# Mutations in an antibody Fv against a bacterial CoA-binding domain

The target is a bacterial CoA-binding domain-containing protein, of which the sequence here may be a single domain. The site combines its N-terminal segment, a helix bearing charged and nonpolar side chains, and a largely hydrophobic strand.

Target sequence: MAILIDETKRVLVQGITGREGRARTKLMREYGTNVVAGVTPGKAGQTVLGVRVFNTPQDAVKAVGSIDISVLFVPADWD

Starting Fv: VH: EVQLVESGGGLVQPGGSLRLSCAASGFTTSASSYHWVRQAPGKGLEWVASIIIGTGRTSYADSVKGRFTISADTSKNTAYLQMNSLRAEDTAVYYCARLVFEVIPESGILKINFYWGQGTLVTVSS VL: DIQMTQSPSSLSASVGDRVTITCRASQSDDTFFAWYQQKPGKAPKLLIYSARYLESGVPSRFSGSRSGTDFTLTISSLQPEDFATYYCQQFDFNLTLTFGQGTKVEIK

Structure prediction before any mutation:
């Protein structure tokens, strides 16, 4: 059962770095999605479109507080 | 339960104008966009126009640029398509669709979901 | 702008046949790619989202895949209720929805 992502949800984006992650995050934010953090292992300290990137979800929660929804973008060439 | 109901279709002469409405109900977010898609009799689906509710950014198919205008009224939960300078090739069933972002909780996969209305017929004929 | 070429435009097959429909896209982004079924007088119905995931309530005989720029819808064992027209669709960051021209599936 799919869960609606609305403007009241605090959203963490996994796999936010790179061209596709940036583009998808930009579109979601234009729609009004509240993206509060990104997670990409090994990329802590970066920002993507003003969104802070962490190595783990636990690090993100510690820094930005509660997360309501975690979203994964399927890699374009994975498999 | 979400629903989209299109209205305003009818018979109009070439060069005339019509305004279509898409009344939305049951949607709990404005983090969304409206889209008009048309289908001429016996033909495939053709995208017409889109609007993001929050920003008002629009996009139009080349075939309708300068003649059609999409708009949204958030207070009425309704989208509109103003169609001017109508031509015979604009004859079609016009569908309204509304995009929302969803997540699949088991996997976290982002889902792009379009909800569709049942359409309204526009006939442009002398 | 994304350009999509869907093939074939029509096909006839028997109940039980494996049916394959292909959509070649000028750009590939699985997240924004979907397959729809449309029956006469009805709005399009989502079958496959994000190129490969089955929509809830859609029979498991439907599947989607992608190789390079070629997206494929497969019906593993065609049933009488699968008589319909199928469309590939891609949404992009410029708010453009691009549809394939459709594939009409007829049951012999």
């Amino acid at each position: 059962m799919a869960i609606l992502i609305d403007e009241t949800k605090r959203v963490l984006v996994q796999g936010i770095t790179g061209r596709e992650g940036r583009a998808r995050t930009k579109l979601m934010r234009e729609y009004g999605t509240n993206v509060v953090a990104g997670v990409t292992p090994g990329k802590a300290g970066q920002t993507v479109l003003g969104v802070r990137v962490f190595n783990t979800p636990q690090d993100a929660v510690k820094a930005v507080g509660s997360i309501d929804i975690s979203v994964l973008f399927v890699p374009a060439d994975w498999d | 339960e979400v629903q989209l109901v299109e209205s305003g279709g009818g018979l109009v002469q070439p060069g005339g104008s019509l305004r279509l409405s898409c009344a939305a109900s049951g949607f709990t977010t404005s983090a969304s966009s409206y889209h008009w898609v048309r289908q001429a009799p016996g033909k495939g689906l053709e995208w017409v126009a889109s609007i993001i509710i929050g920003t008002g950014r629009t996009s139009y198919a080349d075939s309708v640029k300068g003649r059609f205008t999409i708009s949204a009224d958030t207070s009425k939960n309704t989208a509109y398509l103003q169609m001017n300078s109508l031509r015979a090739e604009d004859t079609a069933v016009y569908y309204c669709a509304r995009l929302v972002f969803e997540v699949i909780p088991e996997s976290g996969i982002l889902k792009i979901n379009f909800y569709w209305g049942q359409g309204t017929l526009v006939t442009v004929s002398s | 702008d994304i350009q999509m070429t869907q093939s074939p435009s029509s096909l006839s097959a028997s109940v039980g046949d494996r049916v394959t429909i292909t959509c070649r896209a000028s750009q590939s982004d699985d997240t924004f790619f979907a397959w729809y079924q449309q029956k006469p007088g009805k709005a399009p119905k989502l079958l496959i989202y994000s190129a490969r995931y089955l929509e809830s309530g859609v029979p498991s005989r439907f599947s989607g895949s992608r190789s390079g720029t070629d997206f494929t819808l497969t019906i593993s064992s065609l049933q009488p209720e699968d008589f319909a027209t199928y469309y590939c669709q891609q949404f992009d960051f410029n708010l453009t929805l691009t549809f394939g021209q459709g594939t009409k599936v007829e049951i012999k």

Residues are numbered sequentially along each chain, not by an antibody scheme. All structures and binding changes described here are computational predictions rather than experimental observations.

In the starting design, CDR-H3 forms backbone hydrogen bonds with target I3, I5 and L72. CDR-H1 and CDR-H2 meet target E7, E30 and Y31, while the light chain reaches target R24 and L27.

## Design 1

Heavy P105→Y + light L95→F makes predicted binding much weaker than that of the starting design. The CDR-H3 proline rests against target M1 and I3, whereas the CDR-L3 leucine only grazes target L27 and Y31. The mutant cannot be placed reliably, so there are no new contacts to explain the loss.

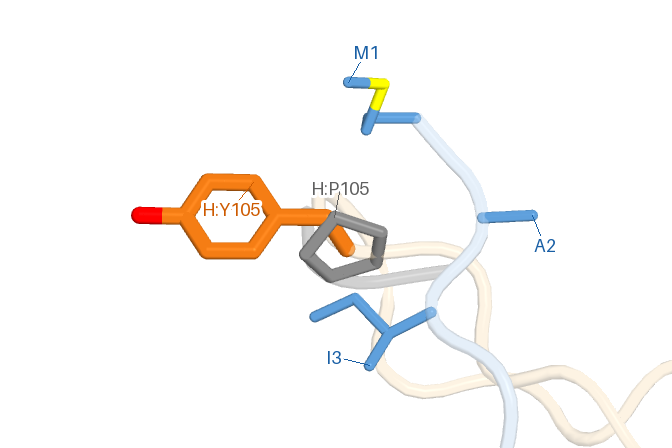
Heavy P105→Y near target M1, A2 and I3, with the old side chain gray, the new one orange and target residues blue. These views use one predicted model apiece and draw its polar contacts as dashes; some don't hold up in repeat predictions, and the text doesn't count them.

## Design 2

Heavy P105→V + light F91→I gives a large predicted loss against the start. Valine keeps proline's packing and adds a backbone hydrogen bond to target M1, while light I91 gives up faint contact with the helix. Hydrogen bonds from CDR-H1 to target E7 and Y31 disappear. Proline's rigid ring may help shape CDR-H3, although its effect is not isolated.

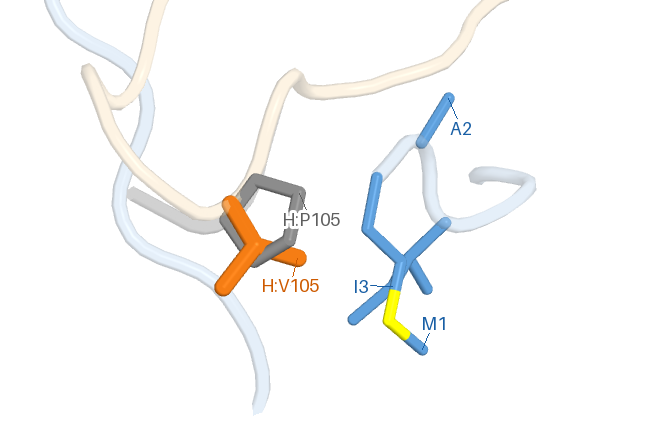
Heavy P105→V beside target M1, A2 and I3.

## Design 3

With heavy S32→Y + light D30→E, the Fv is far less likely to bind than the start, by the model. The original residues, in CDR-H1 and CDR-L1, just brush target Y31 and A76, respectively. Larger side chains may fit poorly, but without a dependable structure the cause remains open.

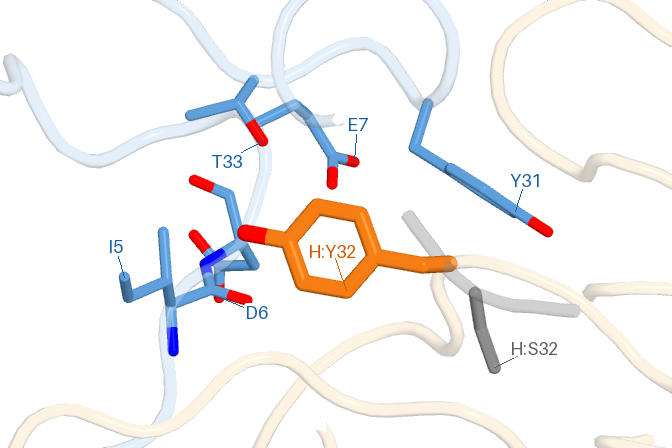
Heavy S32→Y near target D6, E7 and Y31.

## Design 4

Heavy F101→D + light R52→K is predicted to bind much worse than the start. Heavy F101, in CDR-H3, sits among target I5, L27, M28 and Y31, while light R52 makes only marginal contact with target W78 and D79. The mutant's placement is uncertain, but putting a charge in that hydrophobic pocket is the likelier cause.

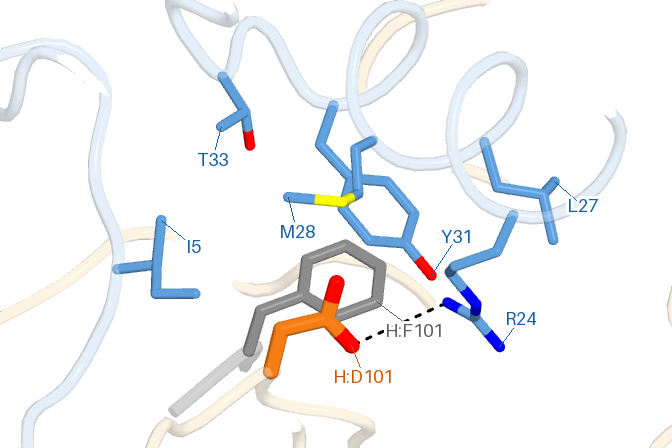
Heavy F101→D among target I5, L27, M28 and Y31.

## Design 5

Heavy S32→M + heavy P105→R brings a large predicted loss relative to the start. Methionine gains packing against target D6 and Y31, and arginine bonds to target M1 through its backbone. As in design 2, however, proline is removed and CDR-H1 loses hydrogen bonds to target E7 and Y31. The added packing apparently does not compensate.

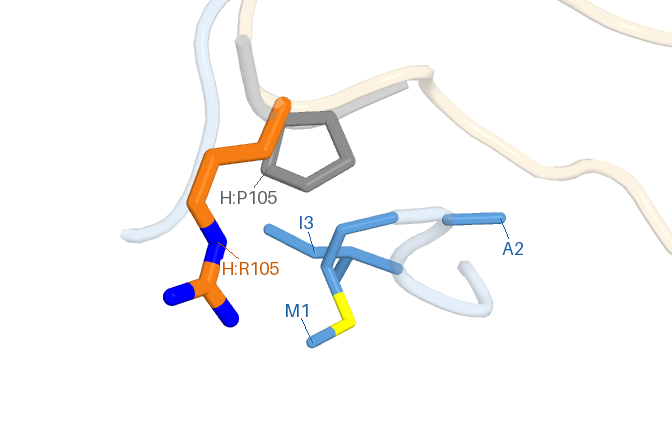
Heavy P105→R beside target M1, A2 and I3.

## Design 6

Heavy V103→W + heavy L110→F yields a predicted gain over the start and becomes the best design so far. Both lie in CDR-H3. Tryptophan keeps valine's contacts, adds packing against target I3 and S70, and hydrogen-bonds to the latter's backbone. Phenylalanine stays on target M28 and V71 and reaches I5 and R24, giving up target F73 and a backbone bond to L72. Together, the larger rings may fill this mostly nonpolar surface more completely.

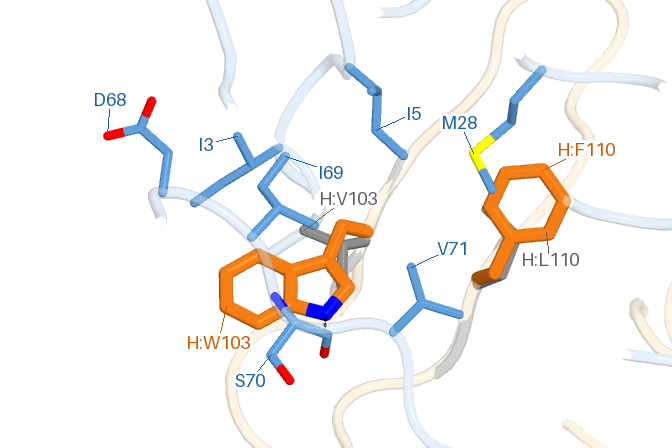
Heavy V103→W + heavy L110→F with target I3, I5, M28, S70 and V71.

## Design 7

Adding heavy A31→V + heavy G54→R to design 6 strengthens predicted binding, and both are carried forward. In CDR-H1, valine extends alanine's contact with target E7 and Y31 to D6 and G32. In CDR-H2, where glycine had no lasting contact, arginine lies against target E30 and Y31 and hydrogen-bonds to the backbone of R29 and E30. Carbonyls near a helix's end generally suit such a positively charged donor.

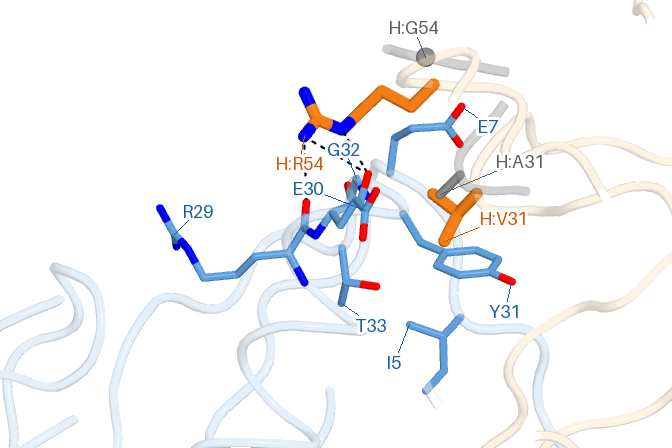
Heavy A31→V + heavy G54→R near target E7, R29, E30, Y31 and G32.

## Design 8

Heavy F101→V + light S28→P + light F32→Y is much less likely to bind than design 7, by the model. Before mutation, heavy F101 occupies its pocket, light S28 hydrogen-bonds to target D77, and light F32 touches target L27. No reliable complex emerges afterward. Valine may be too small for the pocket, though proline could also distort CDR-L1.

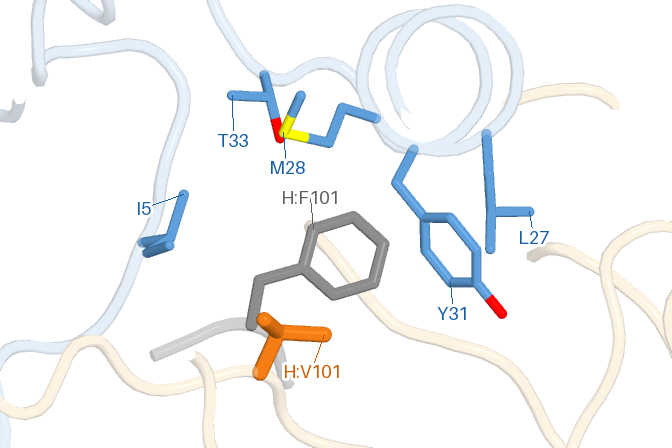
Heavy F101→V among target I5, L27, M28 and Y31.

## Design 9

For heavy V31→Y + heavy W103→V + light F93→M, predicted binding is weaker than for design 7. The tyrosine loses contact with target D6, and heavy V103 lacks tryptophan's packing against target I3 and S70 and its hydrogen bond to the latter. Methionine preserves the CDR-L3 contacts with target A23, R24 and L27. Reduced heavy-chain packing may matter, but no single mutation can be blamed.

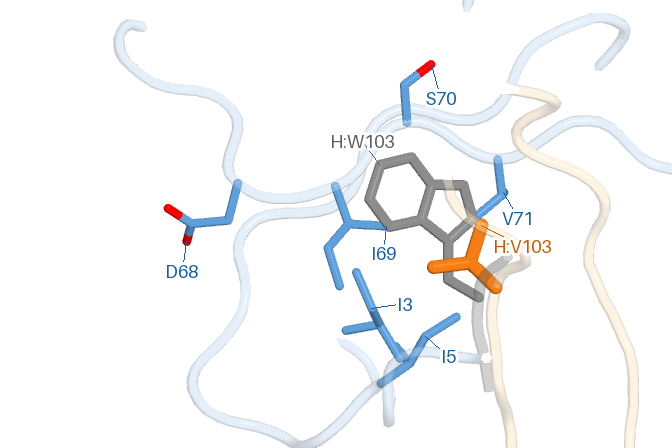
Heavy W103→V near target I3, I5, I69, S70 and V71.

## Design 10

Heavy W103→V + heavy G108→L + light F32→D is predicted to bind better than design 7 and replaces it as the best design so far. Leucine retains glycine's backbone bond to target L72 and lays a side chain along target S70, V71 and L72. In CDR-L1, aspartate trades contact with target L27 for a salt bridge to R24. These additions plausibly outweigh valine's smaller footprint, and tryptophan appears dispensable in this setting.

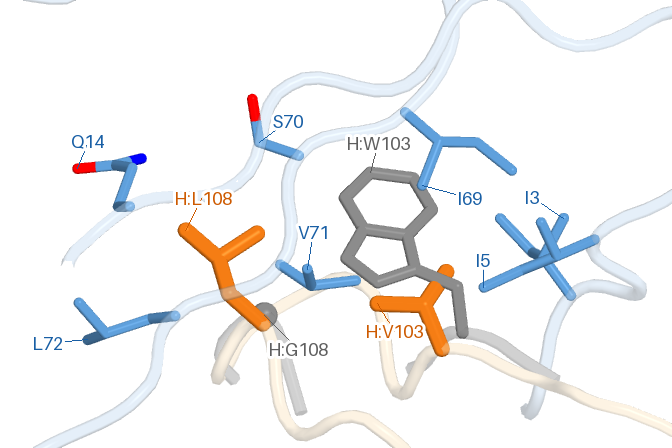
Heavy W103→V + heavy G108→L along target I69, S70, V71 and L72.

## Design 11

Heavy T29→M + heavy S30→N + light T31→D leaves predicted binding about level with design 10, which is retained. Methionine still covers target L4 and D6 but loses threonine's hydrogen bond to E7, while heavy N30 gains a backbone-mediated bond to that glutamate. Light D31 keeps the backbone bond with target R24, although light D29 loses its salt bridge to target R19. The exchanges seem to balance.

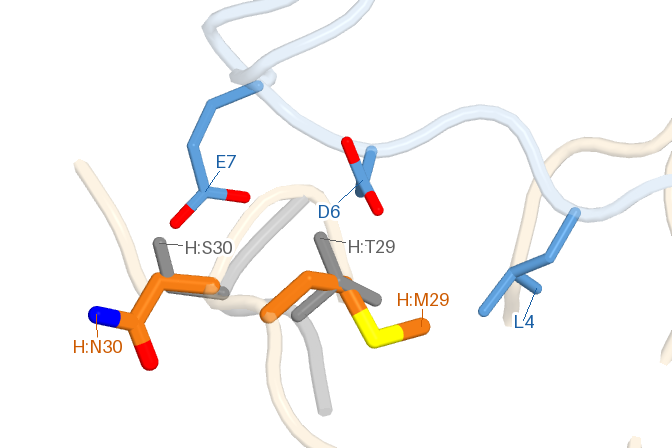
Heavy T29→M + heavy S30→N beside target L4, D6 and E7.

## Design 12

With heavy S33→N + heavy R54→F, predicted binding is essentially unchanged, and design 10 stays. Asparagine hydrogen-bonds to target Y31 as serine does. Phenylalanine maintains packing against target Y31 and G32 but cannot make arginine's bonds to the helix backbone, suggesting that they contribute little here.

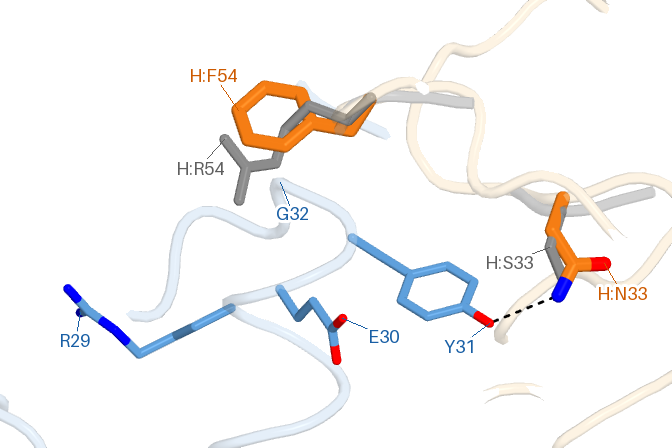
Heavy S33→N + heavy R54→F near target R29, E30, Y31 and G32.

## Design 13

Heavy I52→L + heavy V103→I + heavy L108→F is about as likely to bind as design 10, by the model, and is not kept. Heavy L52 remains against target E30 and Y31. Isoleucine adds packing with target I3 and I5, while phenylalanine loses packing with target L72 but holds the backbone bond. These positions seem to accept hydrophobic side chains of differing shape.

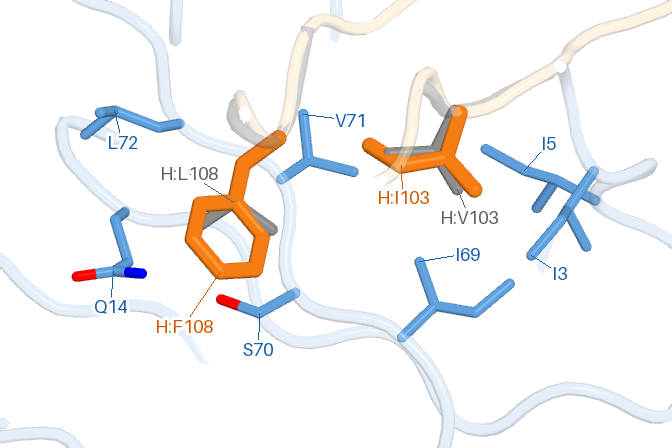
Heavy V103→I + heavy L108→F with target I3, I5, S70, V71 and L72.

## Design 14

Heavy V31→A + heavy R54→G produces no clear predicted gain or loss, leaving design 10 in place. Alanine touches only target Y31 and glycine loses hold of the helix, but heavy S30 recovers hydrogen bonds to target E7. That may compensate, and since these mutations reverse design 7, its benefit appears to depend on the surrounding interface.

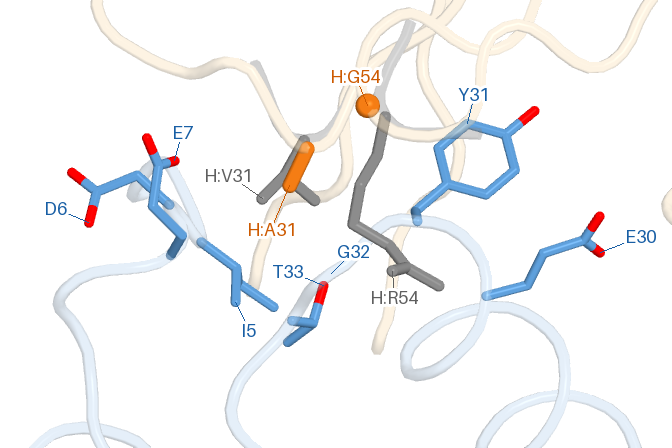
Heavy V31→A + heavy R54→G near target D6, E7, E30, Y31 and G32.

## Design 15

Heavy F110→L + light D32→F weakens predicted binding relative to design 10. Leucine regains a backbone bond to target L72 but no longer reaches I5 or R24. Light F32 still lies against target R24, without the salt bridge. Both reversions reduce engagement of that arginine, a plausible cause of the loss, though their shares cannot be separated.

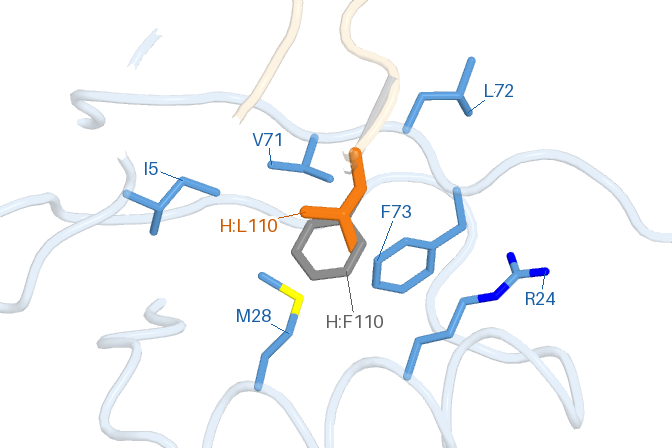
Heavy F110→L among target I5, R24, M28, V71, L72 and F73.

## Design 16

Heavy E102→Y + heavy F110→E is predicted to bind about as well as design 10, which remains the best design so far. Tyrosine extends the contact with target A2 and I3 to L4. Glutamate stays against target F73 and exchanges packing with I5, M28 and V71 for a salt bridge to R24. The charge pair, the tyrosine or both may offset the missing ring.

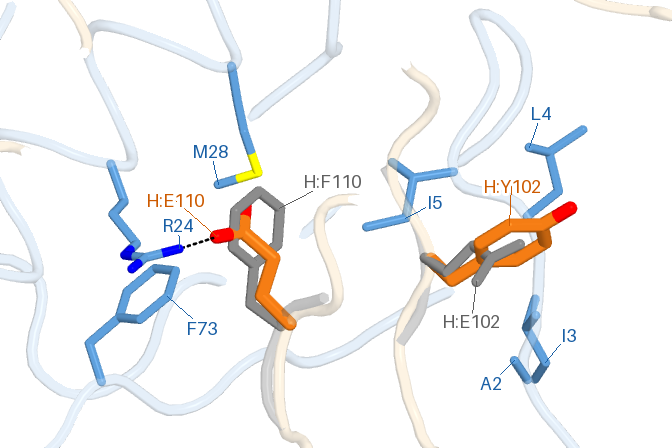
Heavy E102→Y + heavy F110→E with target A2, I3, L4, R24 and F73.

## Design 17

Heavy I104→L + heavy F110→D results in a predicted loss against design 10. Leucine keeps the contact with target A2. Aspartate, like glutamate, pairs with target R24 and touches F73, but heavy L108 loses packing with target L72 and light T31 loses its bond to target R24. The shorter acid may shift its neighbors, although this design also lacks heavy Y102.

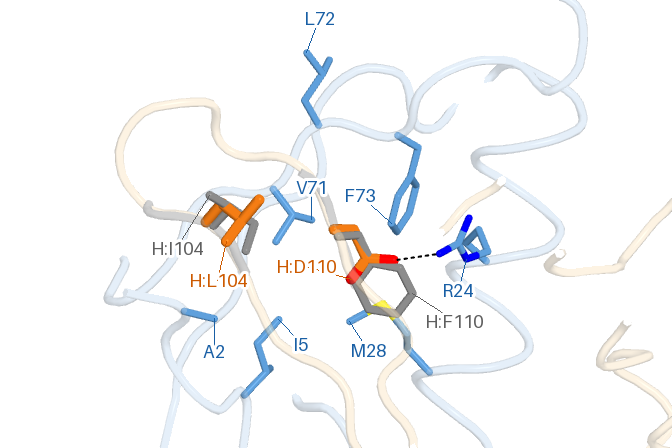
Heavy I104→L + heavy F110→D near target A2, R24, L72 and F73.

## Final design

Design 10 is the best overall, with much stronger predicted binding than the start and a confidently modelled interface. It carries heavy A31→V + heavy G54→R + heavy G108→L + heavy L110→F + light F32→D, with heavy position 103 back to valine.

Final Fv: VH: EVQLVESGGGLVQPGGSLRLSCAASGFTTSVSSYHWVRQAPGKGLEWVASIIIRTGRTSYADSVKGRFTISADTSKNTAYLQMNSLRAEDTAVYYCARLVFEVIPESLIFKINFYWGQGTLVTVSS VL: DIQMTQSPSSLSASVGDRVTITCRASQSDDTDFAWYQQKPGKAPKLLIYSARYLESGVPSRFSGSRSGTDFTLTISSLQPEDFATYYCQQFDFNLTLTFGQGTKVEIK

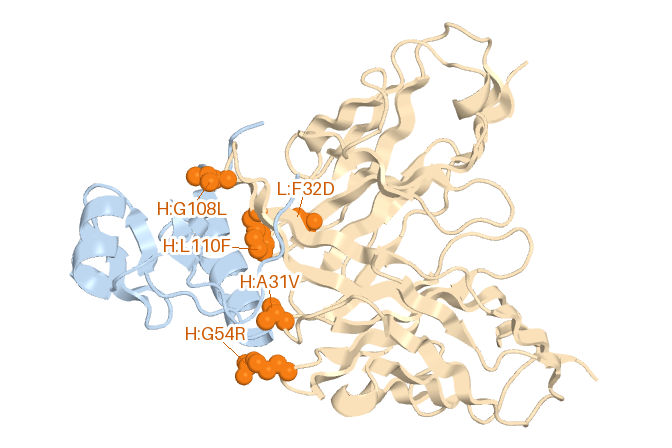
The final complex, with the target pale blue, the Fv pale orange and side chains that differ from the start as orange spheres.

## What the predictions favor

The predictions favor a CDR-H3 whose backbone bonds to target I3, I5 and L72 while its side chains cover the adjoining hydrophobic surface. This means phenylalanine at heavy 101, proline at heavy 105, and nonpolar residues of varying size at heavy 103 and 108. Phenylalanine suits heavy 110, and glutamate is tolerated there alongside heavy Y102.

Around this core, the favored design pairs an acid at light 32 with target R24 and offers target Y31 a small hydrogen-bonding partner at heavy 33. Heavy 31 and 54 appear more forgiving once the core is in place.

The predictions argue most against replacing heavy F101 or P105, or enlarging heavy S32, as every such design shows a large predicted loss. They also disfavor heavy D110 with heavy L104, and the joint return to heavy L110 and light F32. Because every design combines mutations, these preferences for individual positions remain inferences.